The starting design is a helical minibinder of 64 residues, set against a beta-lactamase family protein from Lactobacillus.

Target sequence: MRQSLSNIGFEGSVLVIKNGKTYLNYATANKTDTSYLINSVQKFITGAAIMKAVQEGKLSLNDTLAKFYPTVPGANKVTILNLLQMTSGLSIDKALGTKPFVSDKKNLEYAIKNTKFDENMLGKVSYSTLNYVFLSNILSNIYNTSYEKLITKSFINKLKLKHTAFSWANNKTLKKINFVLGHQLSSNGKYITQKLDLDEIHGELGAGSLLMDNYDLSKCVKYILTCNYLSKSSIKALYGMNNLANTSYSGGFYIHNTYLASNGGDNGYYTFLRTSNNAKTIIIVQTNRARGNFFELRSVMDQLIIALQK

Starting binder sequence: MSNKEVRRELEEFKRMMDRNGRSHFKNFKGRREVTKEFQELLDLTDDEEFKRELREAYMDFMSL

Every structure and outcome here is computed, and none has been checked by experiment.

The binder's fourth helix supplies most of the interface. Its M59 lies among target M86, V125, Y127, Y249 and Y254, while its D60 hydrogen-bonds to target Y254 and N263 and forms a salt bridge with R298. From the first helix, K14, M17 and D18 gather around target F295. All mutations are in the binder, and each mutant is made from, and compared with, the best design so far.

E9→K + R55→I + A57→T is predicted to strengthen binding, and all three mutations are carried forward. Position 9 has no steady target contact before or after. R55 had none either, but I55 packs on target V125 and T247, whose small branched side chains suit a nonpolar partner. Where A57 only grazed target F295 and R298, T57 packs on the ring and hydrogen-bonds to the arginine. The pose also shifts, bringing binder F28 onto target D93 and K94, so no single mutation can take the credit.

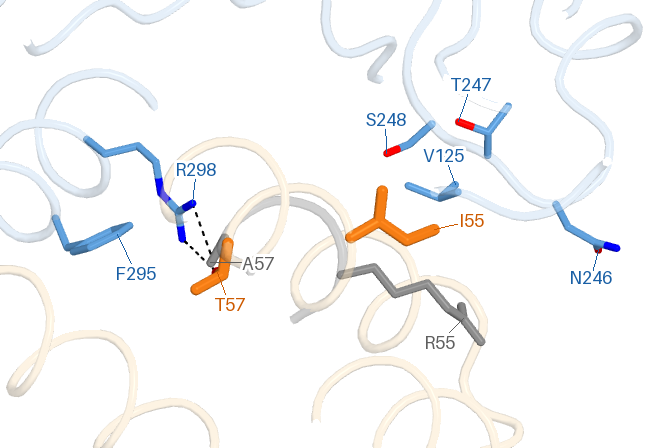
A57→T and R55→I with target V125, T247, F295 and R298, showing old side chains in gray, new ones in orange and target residues in blue. The close-ups each come from a single predicted structure, whose polar contacts are dashed; the text goes by what most predictions agree on, which may be fewer bonds.

With F38→P + F61→M, predicted binding weakens. M61 packs more fully on target F295 than the phenylalanine did, and position 38 makes no steady target contact in either form. Proline lacks the backbone NH that a helix needs, so it may disturb the third helix and outweigh the new contact.

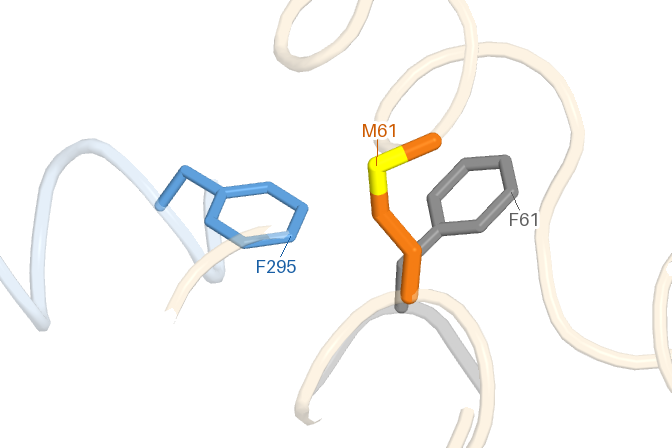
F61→M beside target F295.

F28→V + M62→A + S63→A also weakens binding in the prediction. V28 no longer reaches target D93 and K94, A62 loses the methionine's packing on Y127, and the salt bridge from binder R32 to target D93 disappears. A63 still touches Y127, making the shortened side chains at 28 and 62 the likelier causes.

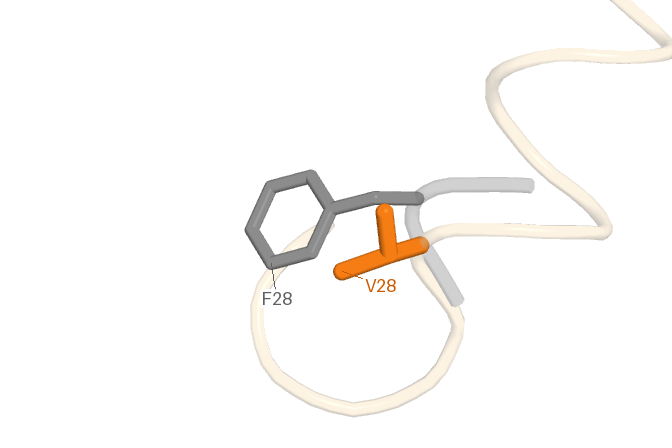
F28→V, with the old binder laid onto the new pose and no target residue near enough to draw.

T57→K alone is predicted to weaken binding greatly. Lysine still packs on target F295, but it gives up the hydrogen bond to R298 and brings a positive charge toward that arginine. Binder M17 and D18 also lose packing on target F295 and G292, respectively. The site appears to prefer a small, uncharged side chain.

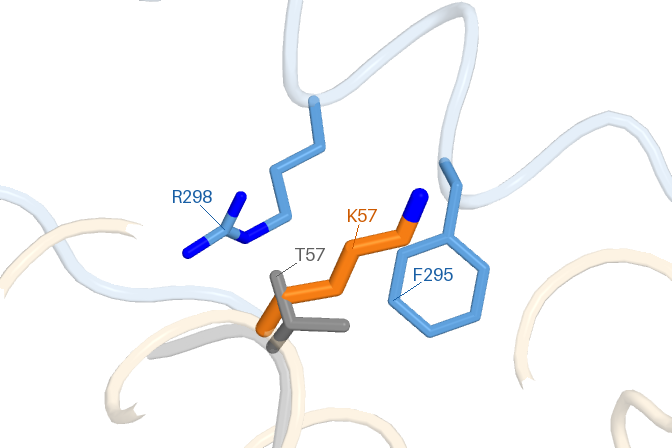
T57→K with target F295 and R298.

For F38→A + E56→K, the prediction is much weaker binding, with no reliable pose. E56 had packed on target Y254 and hydrogen-bonded to H256. Lysine might seem to suit the nearby target D302, but it cannot accept a hydrogen bond, and R298 is close too. Alternatively, removing the F38 ring may loosen the binder's own fold.

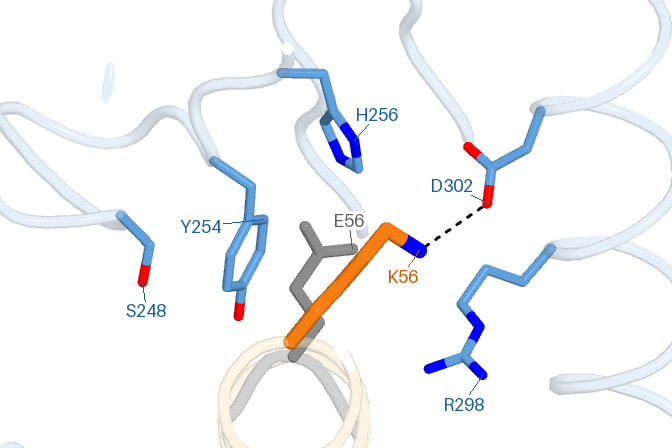
E56→K with target Y254, H256, R298 and D302.

R22→P + T57→S + S63→A leaves predicted binding about the same and is not kept. P22 loses only a glancing contact with target G265 and D266, and A63 stays on Y127. S57 gives up packing on target F295 but retains the hydrogen bond to R298. Set beside the lysine result, this suggests that the hydroxyl matters more than threonine's methyl group.

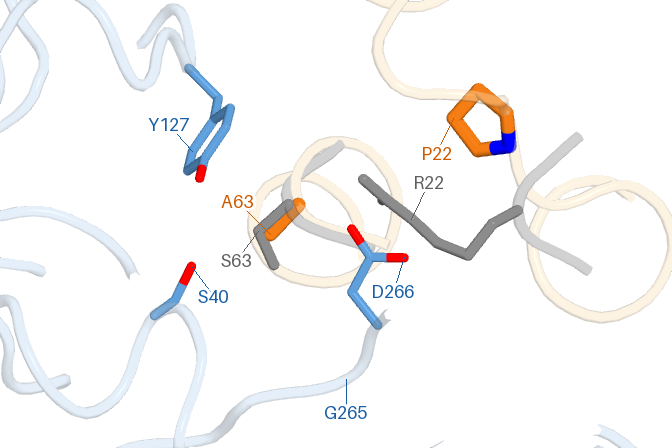
S63→A and R22→P with target S40, Y127, G265 and D266.

I55→A + M59→L sharply weakens predicted binding, and the binder cannot be placed with confidence. Alanine is probably too short to replace I55 against target V125 and T247. Leucine branches near the backbone and may fit poorly where M59 reached between the target's tyrosines. Either mutation, or both, could be responsible.

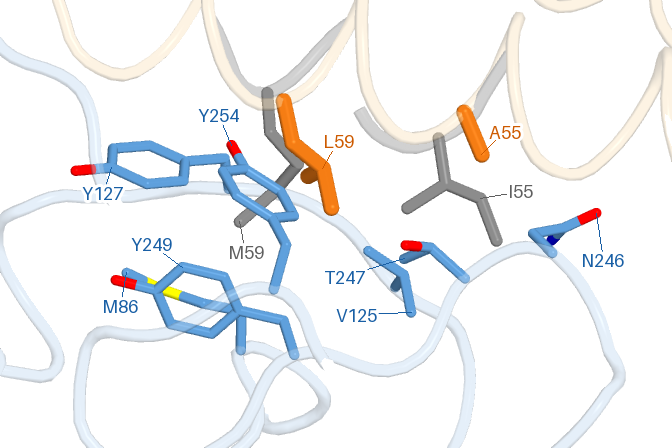
M59→L and I55→A with target M86, V125, Y127, T247, Y249 and Y254.

E49→P makes no appreciable difference to predicted binding and is set aside. Neither side chain contacts the target steadily. The position lies near the start of the fourth helix, where proline is usually easier to accommodate.

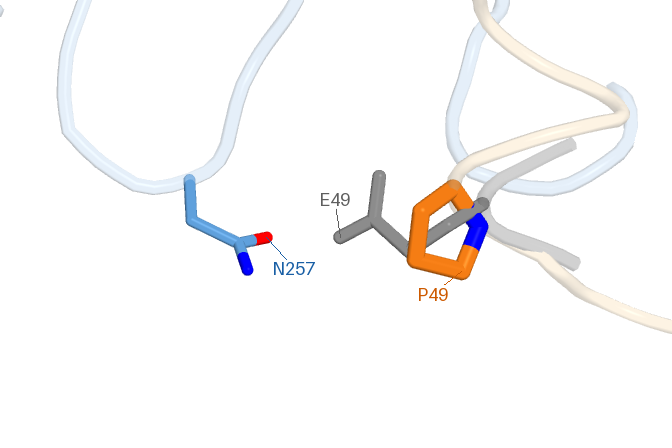
E49→P near target N257.

M17→V + L42→I is predicted to strengthen binding, and this mutant becomes the best design so far. V17 packs on target F295 as methionine did, and position 42 remains without a steady target contact. The contacts do not explain the gain, though the binder's helices may fit together better.

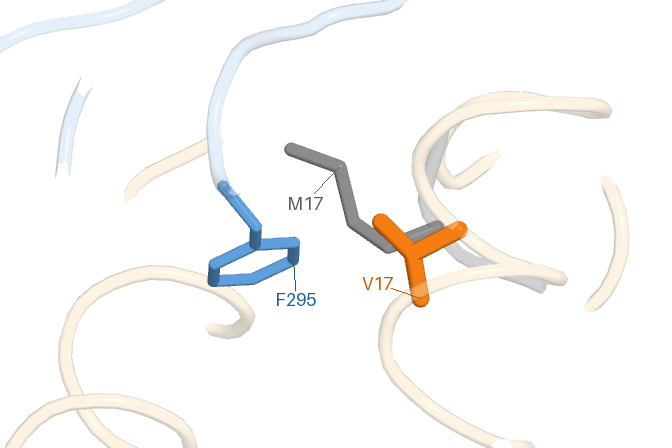
M17→V beside target F295.

After D18→L + F28→W + L64→M, binding is modelled as essentially unchanged, so the mutations are dropped. L18 touches only target G292, losing the aspartate's hydrogen bonds to the backbone of F294 and F295. W28 preserves the packing on target D93 and K94, and M64 keeps F294 but leaves G265. Either the D18 bonds are dispensable or other changes offset their loss.

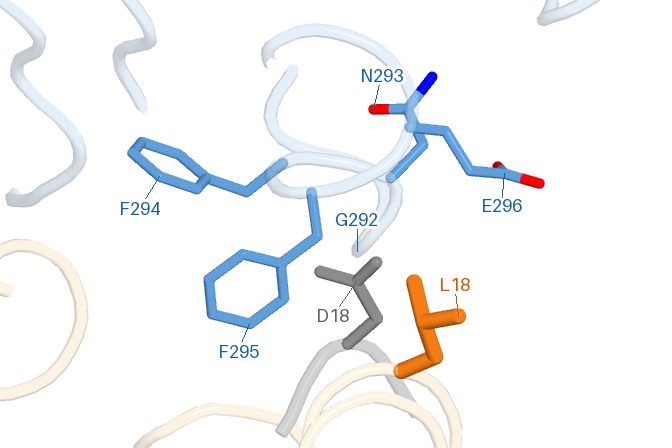
D18→L with target G292, N293, F294, F295 and E296.

K14→I + D60→S brings a large fall in predicted binding. I14 still packs on target F295 and removes a positive charge near R298, which looks harmless. S60, however, exchanges the aspartate's hydrogen bonds to target Y254 and N263 and its salt bridge with R298 for a hydrogen bond to R298 and packing on F295. Losing that network is the more plausible cause.

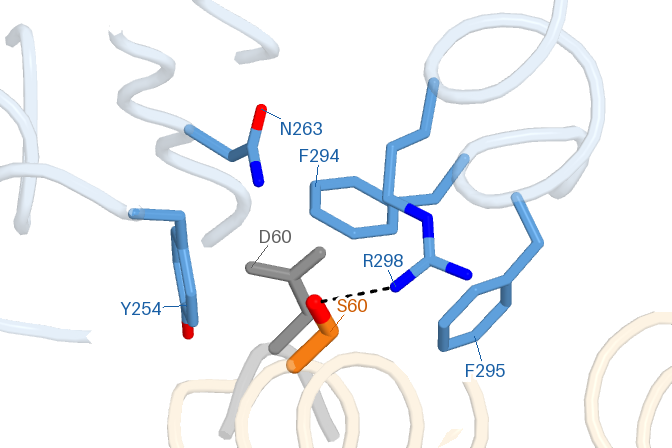
D60→S with target Y254, N263, F294, F295 and R298.

F50→L is predicted to strengthen binding and joins the best design so far. Neither residue has a steady target contact, so the interface offers no explanation. Leucine favors helices and might help hold the fourth helix in shape.

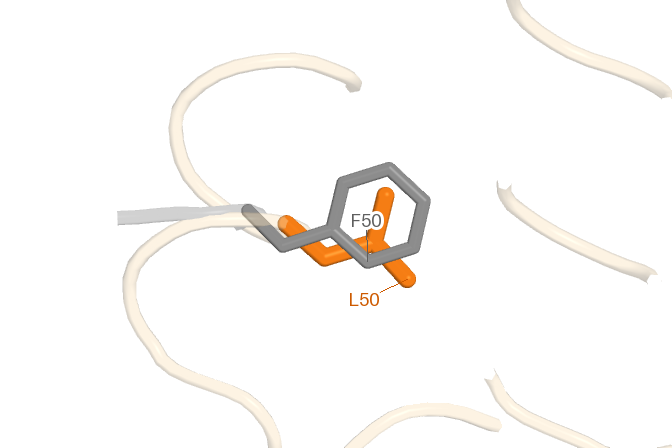
F50→L, with no target residue near enough to draw.

M59→F holds predicted binding roughly level and is not adopted. The ring meets the same target residues as methionine, namely M86, V125, Y127, Y249 and Y254, although binder Y58 loses its packing on V125. This largely nonpolar pocket appears to accept an aromatic side chain as readily as a flexible one.

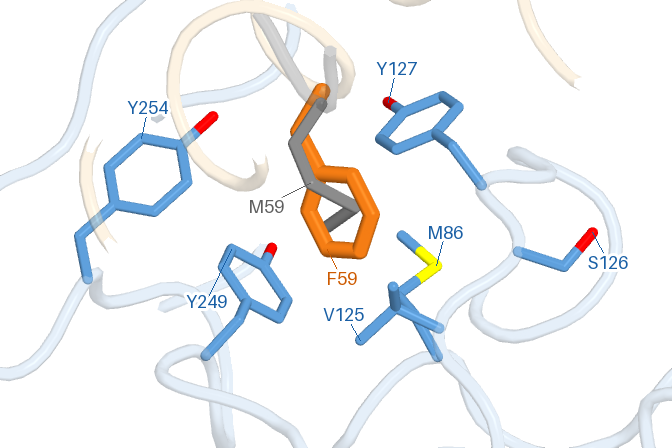
M59→F among target M86, V125, Y127, Y249 and Y254.

On its own, S63→A has little effect on predicted binding, and serine stays. Both residues pack on target Y127, so the hydroxyl seems unnecessary. This supports the earlier inference that F28→V or M62→A caused the loss in their shared mutant.

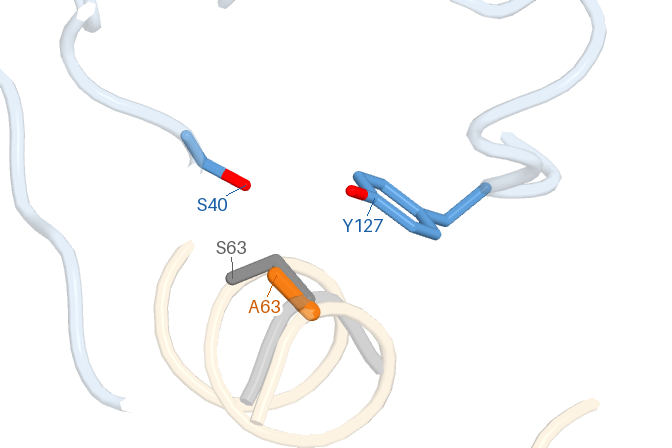
S63→A with target S40 and Y127.

K14→E + M59→F + F61→A is predicted to bind about as well as the best design so far, which stands. E14 keeps its packing on target F295 and turns a like-charge approach to R298 into a salt bridge, yet no net gain follows. F59 fills the same pocket as before. A61 brushes target F295 just as phenylalanine did, suggesting that the large ring adds little.

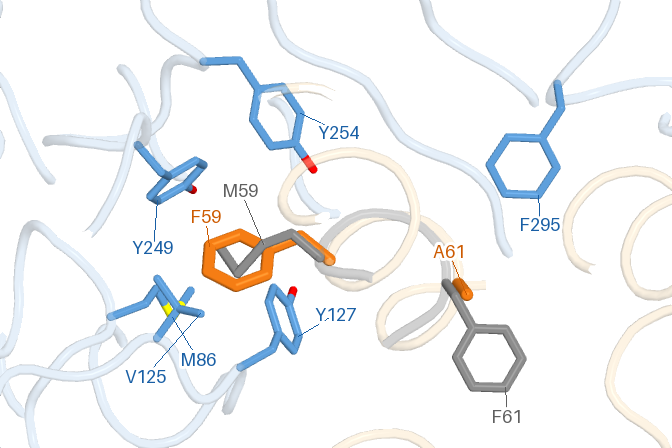
M59→F and F61→A with target M86, V125, Y127, Y249, Y254 and F295.

K14→Y + L64→E is predicted to weaken binding. Y14 packs on target F295 and gains a hydrogen bond to R298, but binder D18 loses contacts with target G292, N293 and F294. Residue 64 leaves target G265 and F294 and forms backbone hydrogen bonds with target S40, placing its new carboxylate near E204 and D266. Charge repulsion there, or the disturbance of D18, may outweigh the added bonds.

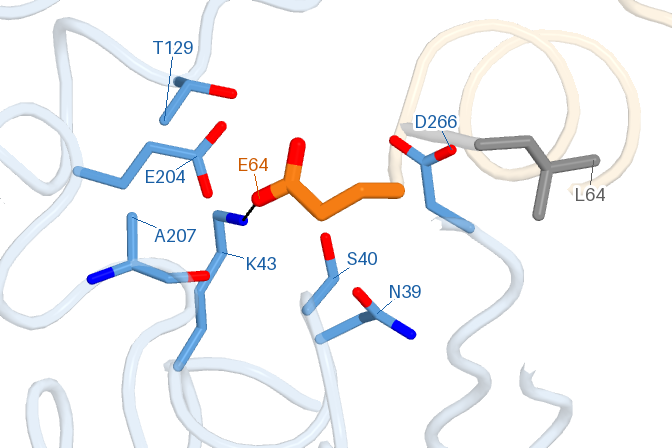
L64→E with target S40, K43, E204 and D266.

The best design overall carries E9→K + M17→V + L42→I + F50→L + R55→I + A57→T. It has a confidently modelled interface and is predicted to bind far more strongly than the starting design.

Final binder sequence: MSNKEVRRKLEEFKRMVDRNGRSHFKNFKGRREVTKEFQELIDLTDDEELKRELIETYMDFMSL

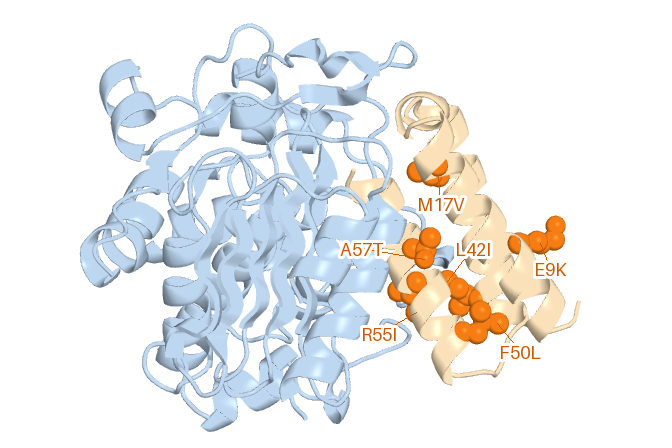
The final complex, with the target in pale blue, the binder in pale orange and side chains that differ from the start as orange spheres.

Against this target, the predictions favor a binder anchored by its fourth helix. They favor isoleucine at 55 against target V125 and T247, a small hydroxyl side chain at 57 for R298, and methionine or phenylalanine at 59 in the tyrosine-lined pocket. Glutamate at 56 and aspartate at 60 are worth keeping for the polar network around target Y254, H256, N263 and R298. Around this center, the favored choices are an aromatic residue at 28 for target D93 and K94, methionine at 62 for Y127, and nonpolar residues at 17 and 64 for F295 and F294. Binder positions 61 and 63 appear more forgiving, and leucine at 50 helps without steadily touching the target.

The clearest thing to avoid is lysine at 57. Lysine at 56, serine at 60, glutamate at 64, alanine at 55 together with leucine at 59, shortened side chains at 28 and 62, and proline or alanine at 38 are also suspect, although each weakened predicted binding only in combination with other mutations.